Student: The target is ADP-ribose glycohydrolase OARD1: MSGLTYREINGDLFKCQRDYSMCHCVAADLRMGRGIAVKFRNKFGQLLNLQRQNVQPGGVAVLQDQQRFIYYLITKKSSWGKPTYELLQSSLIAMRKHMISHQVPKLAMPRIGCGLDGLNWPKVKEIICQVFQADSVELVVYNYVAMK

The starting nanobody is: QVQLVESGGALVQPGGSLRLSCAASGFKFKPLSMRWYRQAPGKEREWVAAILVVIGSTTYEDSVKGRFTISRDDARNTVYLQMNSLKPEDTAVYYCAAITPLSIDLGLNGPPGAHWGQGTQVTVSS

Predicted structure:
């Protein structure tokens, strides 16, 4: 029986409760110069740690933030490129493996792969739910709210 | 238990065509993706093509784009690789792979938690 709990809310991802691990998509060059990646870079830092992990497209780089993890899904080679659904799925699978190994129960994320990266959210959502379908985890997707 | 059986490999002349098949069975969950890989003698196994099962999206390694087409018959749990305009450098053992949620749960190693078939030999030579 699947224990996956999935929901989407409007709000500020960076105000999620501290018992939620977080994820977002980046390029292997780790420039994090646009979009939500800038906020991750500014809040969590540790660029040398991420660089030393030497993660290729399709993998995940991980920072530990106290009792939670911050996952950097490597979905493309360079910041100038675009991800594919295949690389996104592979990165999600890698993150899932780490989450299982460390018994991570709660994950918060933006609409990954969308916006500047150009992937279709309904398709990305289907991939996310399929990857995690057998897990007892809570996934919360935060939709950016520009106003109010 | 997941089983993958490839077939269709043969000796062909340059410019020829082949269609590989991969019959799959034993899934507890629908696979996340089905993929073709190949391994030439003395080389590492390399990715060739993938199809994401739930959304039907296909992708190809650059050297095969326009020549190879991956497709899936959901009713028969069978994945195909149509290979046209074959070149000597396409010579390899071709492997089918399936990525499933259960493989991930079992902590299986390899690219990326895959179940693999035995392979089918494709030889392109005059």
């Amino acid at each position: 029986m699947s224990g996956l709990t999935y929901r989407e809310i409007n709000g500020d991802l960076f105000k999620c409760q501290r018992d939620y691990s977080m994820c977002h998509c980046v390029a292997a060059d780790l420039r994090m110069g646009r979009g939500i990646a800038v906020k991750f870079r500014n809040k969590f830092g540790q660029l040398l740690n991420l660089q030393r992990q030497n993660v290729q497209p399709g993998g995940v780089a991980v920072l530990q933030d106290q009792q939670r993890f911050i996952y950097y899904l490597i979905t493309k080679k360079s910041s100038w490129g675009k991800p594919t659904y295949e690389l996104l799925q592979s990165s999600l699978i890698a993150m899932r493996k780490h989450m299982i190994s460390h018994q991570v129960p709660k994950l918060a994320m933006p609409r990954i792969g969308c916006g500047l990266d150009g992937l279709n959210w309904p398709k990305v959502k289907e991939i996310i739910c399929q990857v995690f379908q057998a897990d007892s985890v809570e996934l919360v997707v935060y939709n950016y709210v520009a106003m109010k | 238990q997941v089983q993958l059986v490839e077939s269709g490999g043969a000796l062909v002349q340059p410019g020829g065509s082949l269609r590989l098949s991969c019959a799959a069975s034993g899934f507890k969950f629908k696979p996340l993706s089905m993929r073709w890989y190949r391994q030439a003698p003395g080389k590492e196994r390399e990715w060739v093509a993938a199809i994401l099962v739930v959304i039907g999206s296909t992708t190809y390694e650059d050297s095969v784009k326009g020549r190879f087409t991956i497709s899936r018959d959901d009713a028969r749990n069978t994945v195909y690789l149509q290979m046209n305009s074959l070149k000597p450098e396409d010579t390899a053992v071709y492997y089918c792979a399936a990525i499933t949620p259960l493989s991930i749960d079992l902590g299986l190693n390899g690219p990326p938690g895959a179940h693999w078939g035995q392979g089918t030999q494709v030889t392109v030579s005059s």

Tutor: Every structure and every effect on binding here is a computational judgment, not a measurement.

Student: Numbering each chain sequentially, the first mutant has S33T and V54R. Binder S33 in CDR1 hydrogen-bonds to target Q89, and V54 in CDR2 rests against target E126 and Q130. What happens?

Tutor: Predicted affinity holds level, so the start remains the running best. T33 keeps the hydrogen bond and R54 forms a salt bridge with target E126, but binder L32 loses its backbone bond to Q89. These effects may cancel.

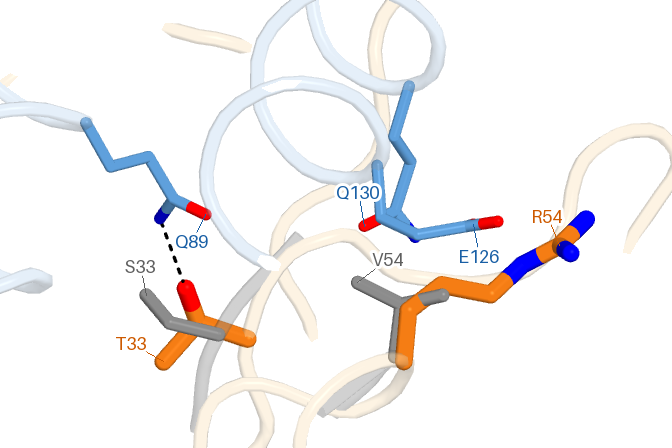
V54R and S33T beside target Q89, E126 and Q130, with old side chains gray, new ones orange and target residues blue. Only one of the repeated predictions is pictured each time, with dashes for its possible hydrogen bonds; some don't hold up in repeat predictions, and the text doesn't count them.

Student: What about I55M with L108Y? I55 in CDR2 lies against target Y85, K123, E126 and I127, while L108 in CDR3 has no steady contact.

Tutor: This mutant ranks far lower and cannot be placed reliably on the target. Flexible methionine may fit that patch less well than branched isoleucine, though the tyrosine could also be responsible.

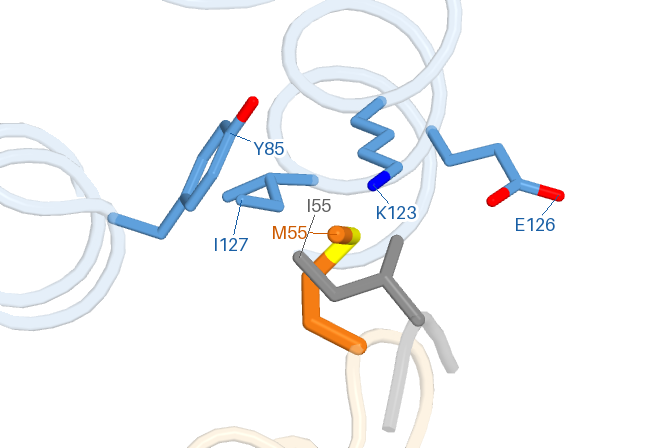
I55M with target Y85, K123, E126 and I127.

Student: And T58V, at a CDR2 position with no lasting target contact?

Tutor: The ranking is essentially unchanged, and the edit is not kept. Valine makes no lasting contact either, so the hydroxyl seems dispensable.

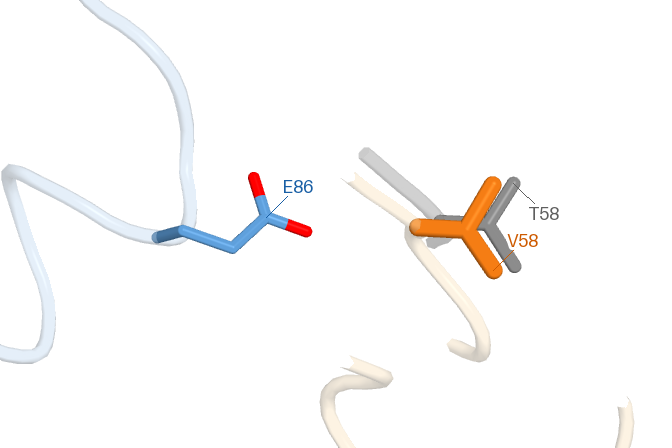
T58V with target E86.

Student: Its neighbor T59 leans on target E86. How does T59K fare?

Tutor: Predicted affinity falls. Lysine might seem a natural partner for glutamate, but no dependable pose emerges. Perhaps the longer side chain is hard to accommodate.

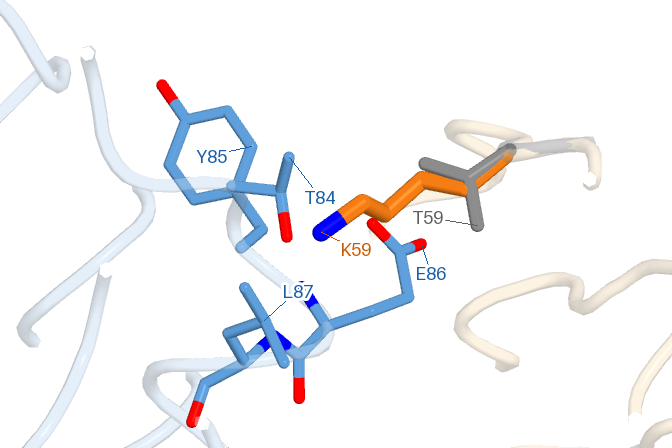
T59K overlaid on the earlier pose, with target T84, Y85, E86 and L87.

Student: Next come L32S and I104Q. Besides its backbone bond, L32 contacts target I93, Q130 and V131. I104 in CDR3 grazes target R96 and I100.

Tutor: There is a large predicted loss, and the placement becomes uncertain. Small, polar serine probably cannot cover the hydrophobic I93 and V131, although the two edits are not separated.

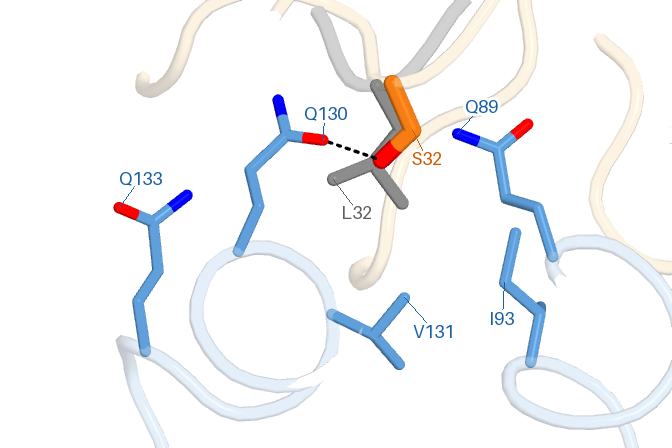
L32S with target Q89, I93, Q130, V131 and Q133.

Student: What does V54I do, where valine meets target E126 and Q130?

Tutor: Predicted affinity stays about the same, so valine remains. Isoleucine keeps both contacts and binder S57 gains one with target Y85. The position appears to tolerate extra bulk without benefiting.

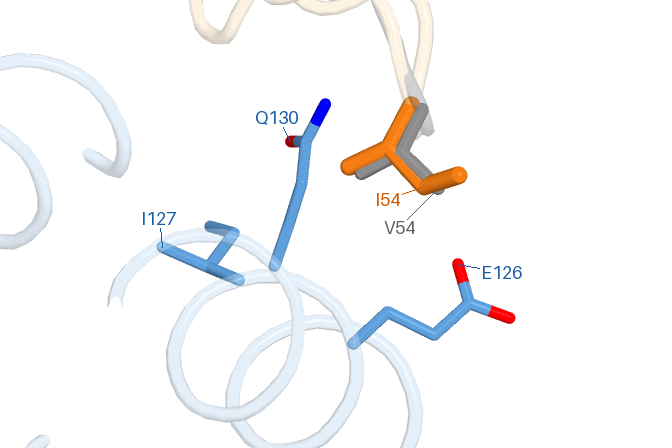
V54I with target E126, I127 and Q130.

Student: Now F29S in CDR1 joins L102D, I104G and L106P in CDR3. F29 sits against target Q133 and A134, I104 skims target R96 and I100, and neither leucine has a steady partner.

Tutor: Predicted affinity rises, making this the running best. The pose shifts: D102 forms a salt bridge with target R96, P106 settles against target S90 and I93, and binder R35 hydrogen-bonds to S90. S29 has no steady contact, and G104 only faint ones. The charge pair and the proline's packing plausibly help, but the edits share the credit.

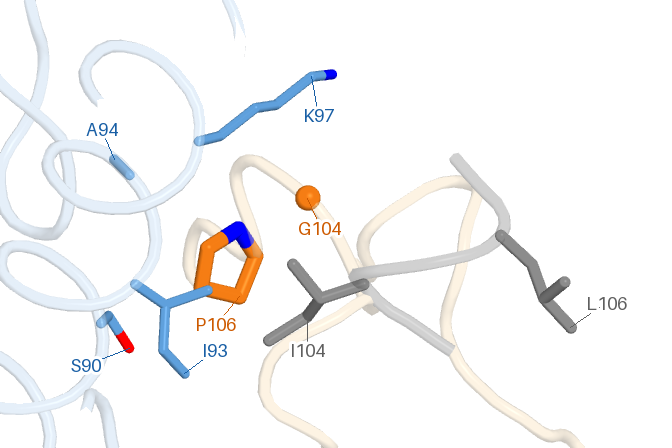
L106P and I104G with target S90, I93, A94 and K97, the old binder overlaid on the new pose.

Student: On that design, what about L52H, T100P, D102S and D105S? L52 in CDR2 contacts target Y85, E86, Q89 and I127. In CDR3, T100 brushes target I93, D102 pairs with R96, and D105 meets target A94.

Tutor: Predicted affinity is far lower, with no trustworthy pose. Putting polar histidine against Y85 and I127 and removing the charge facing R96 are both possible causes, and proline could distort the loop.

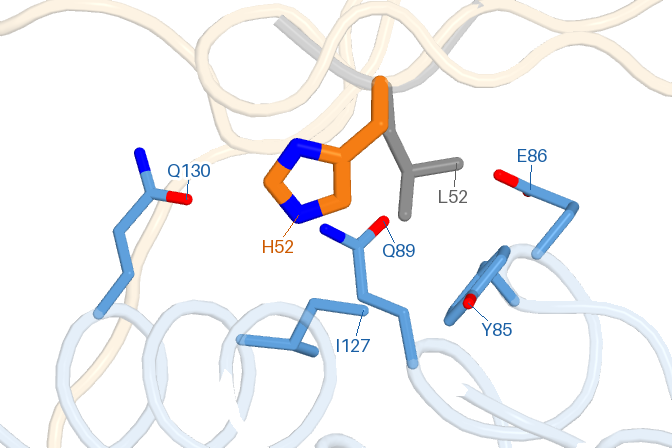
L52H overlaid on the earlier pose, with target Y85, E86, Q89, I127 and Q130.

Student: And D102L alone, replacing the partner of target R96?

Tutor: It ranks lower. Leucine only grazes R96, and binder P106 loses target I93, although binder D105 gains contacts with S90 and I93. This isolates the aspartate's value, which likely comes from its salt bridge.

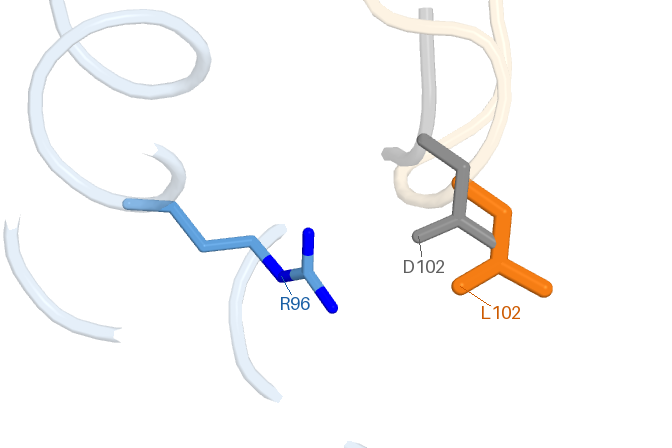
D102L with target R96.

Student: How about S33A with P101W? S33 bonds to target Q89, while P101 in CDR3 lies against target R96 and hydrogen-bonds to it through the backbone.

Tutor: The result is a predicted loss. Alanine lacks the hydroxyl for Q89. Tryptophan contacts target R96 and Q133 and bonds to the backbone of Q130, but the D102 salt bridge disappears. Either edit's lost polar contacts could account for it.

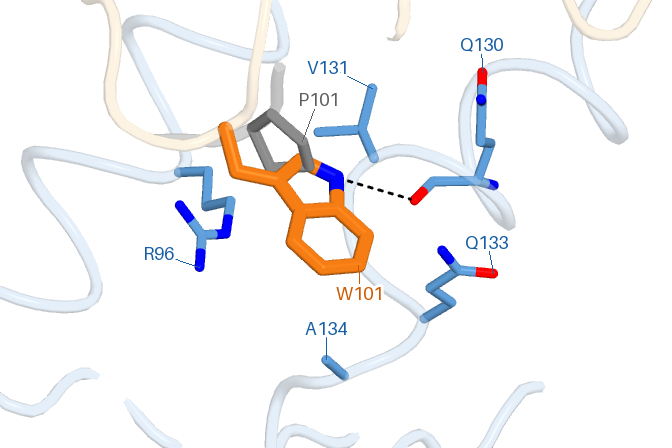
P101W with target R96, Q130, V131, Q133 and A134.

Student: K30 in CDR1 hardly reaches target Q130. What does K30R do?

Tutor: This mutant ranks higher and becomes the running best. R30 has no steady target contact, so the contacts do not explain the gain.

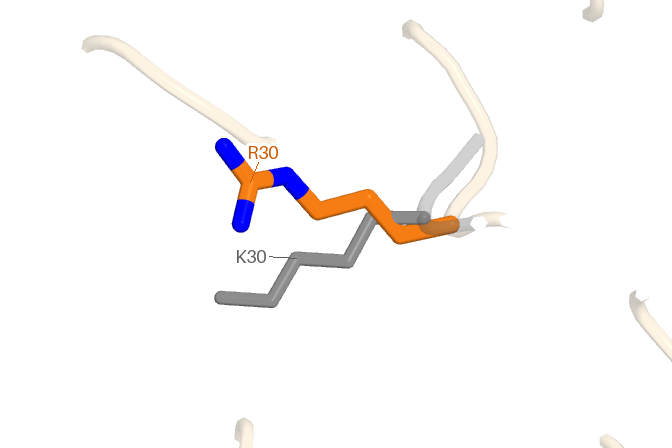
K30R, with no target residue close enough to draw.

Student: Next are L52Y and P101Y. L52 nestles among target Y85, E86, Q89 and I127, and P101 holds target R96.

Tutor: Predicted affinity falls steeply, and no reliable pose is found. An aromatic ring may be too bulky at either site.

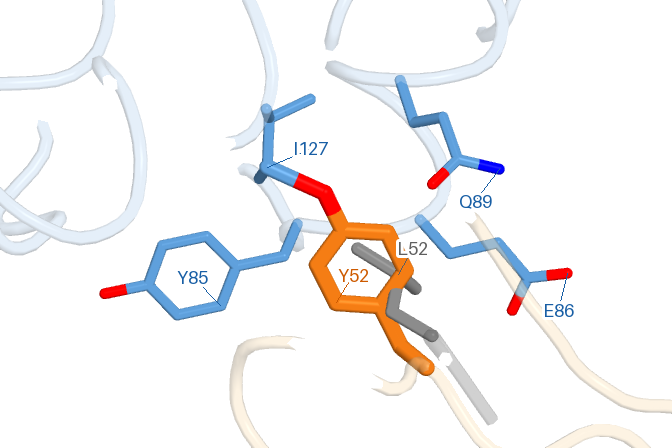
L52Y with target Y85, E86, Q89 and I127.

Student: What about P101G alone, removing the ring that rests on target R96?

Tutor: It ranks far lower. Glycine scarcely touches R96, and both the backbone bond and the D102 salt bridge vanish. Proline probably shapes the loop so that both positions can engage R96.

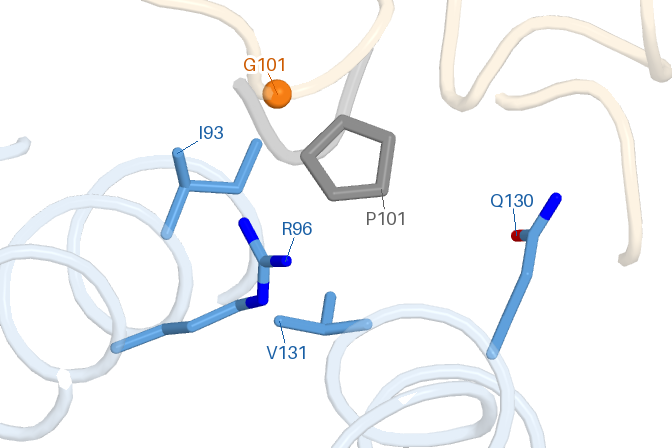
P101G with target I93, R96, Q130 and V131.

Student: Then P101L, D102S, G104I and P106V? P101 and D102 engage target R96, G104 brushes target I93, and P106 has no steady contact in the current model.

Tutor: Predicted affinity is lower. L101 contacts target R96 and V131, and V106 contacts target S90 and I93, while S102 and I104 only skim target K97. The new packing apparently cannot replace the polar bonds to R96.

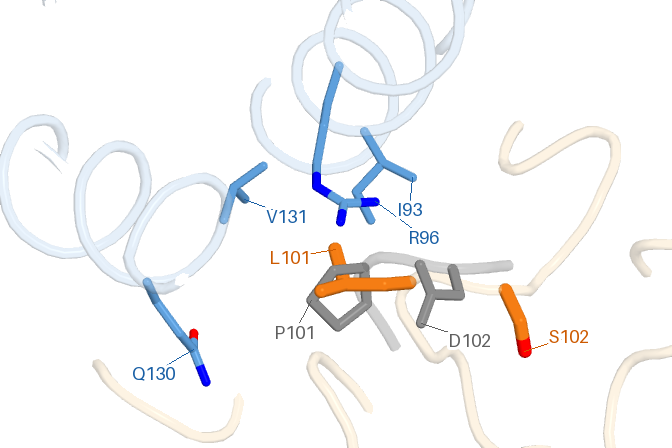
P101L and D102S with target I93, R96, Q130 and V131.

Student: And G104I with L108R? G104 lightly touches target I93, as L108 does target E86.

Tutor: That brings a predicted gain and a new running best. R108 lies along target E86 and L87 and forms a salt bridge with E86, and binder L32 regains its backbone bond to target Q89. Since I104 merely grazes target K97, arginine is the likelier contributor, though it is not isolated.

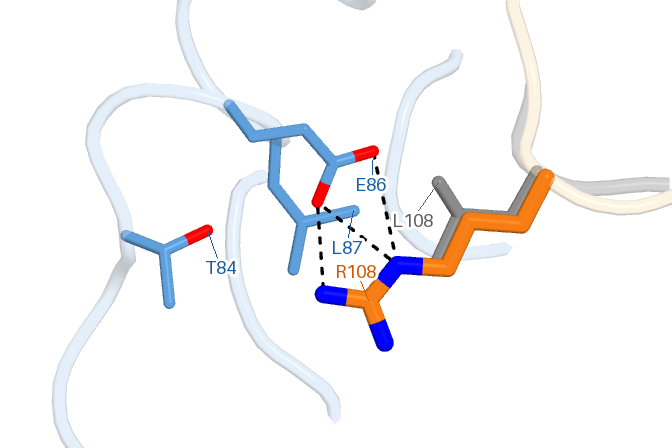
L108R with target T84, E86 and L87.

Student: What about T59H with R108L? T59 now rests on target T84, and R108 pairs with target E86.

Tutor: Predicted affinity falls sharply. The pose shifts, H59 meets target Y85 and E86, and L108 has no stable partner. The salt bridges from binder positions 108 and 102 both go, which probably explains the loss, but either edit could drive the shift.

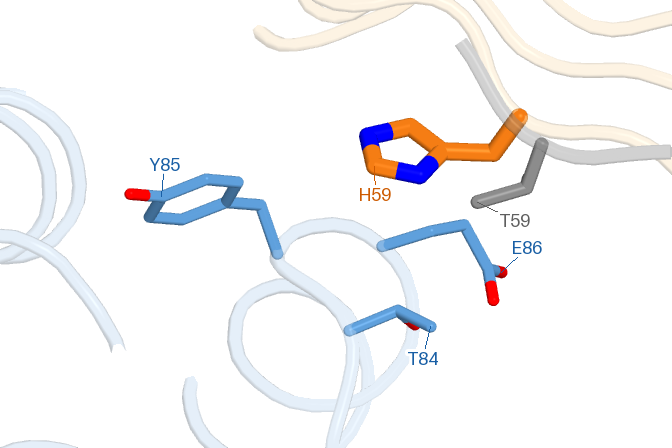
T59H with target T84, Y85 and E86.

Student: Which design is best overall?

Tutor: The one carrying F29S, K30R, L102D, L106P and L108R, with position 104 back to isoleucine. It ranks far higher than the start, with a confidently predicted interface: QVQLVESGGALVQPGGSLRLSCAASGFKSRPLSMRWYRQAPGKEREWVAAILVVIGSTTYEDSVKGRFTISRDDARNTVYLQMNSLKPEDTAVYYCAAITPDSIDPGRNGPPGAHWGQGTQVTVSS

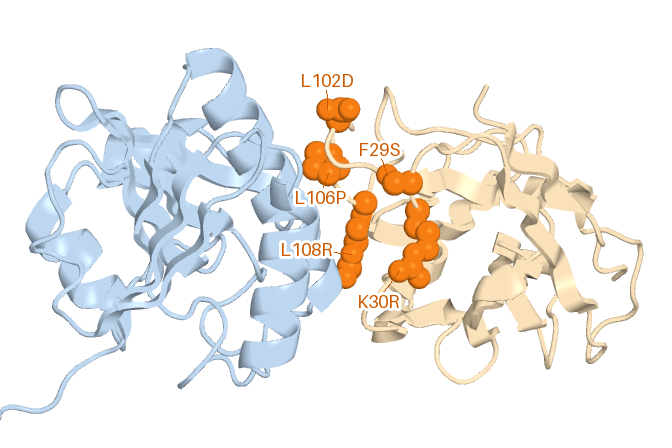
The final complex, with the target pale blue, the binder pale orange and side chains that differ from the start as orange spheres.

Student: So what does this target want from a binder?

Tutor: The predictions favor aliphatic side chains against its helices, flanked by complementary charges. Binder L32 covers target I93 and V131, L52 and I55 cover target Y85 and I127, and P106 meets target S90, I93 and A94. The hydroxyl of binder S33 bonds to target Q89, and binder arginines at 35 and 108 pair with target E86. The clearest interface evidence supports proline at 101 and aspartate at 102, both facing target R96. Arginine at 30 is also favored, for no evident reason.

The predictions disfavor replacing P101 or D102, or putting lysine at 59. Less certainly, because those edits come in combinations, they also disfavor serine at 32, histidine or tyrosine at 52, methionine at 55, and giving up the arginine at 108.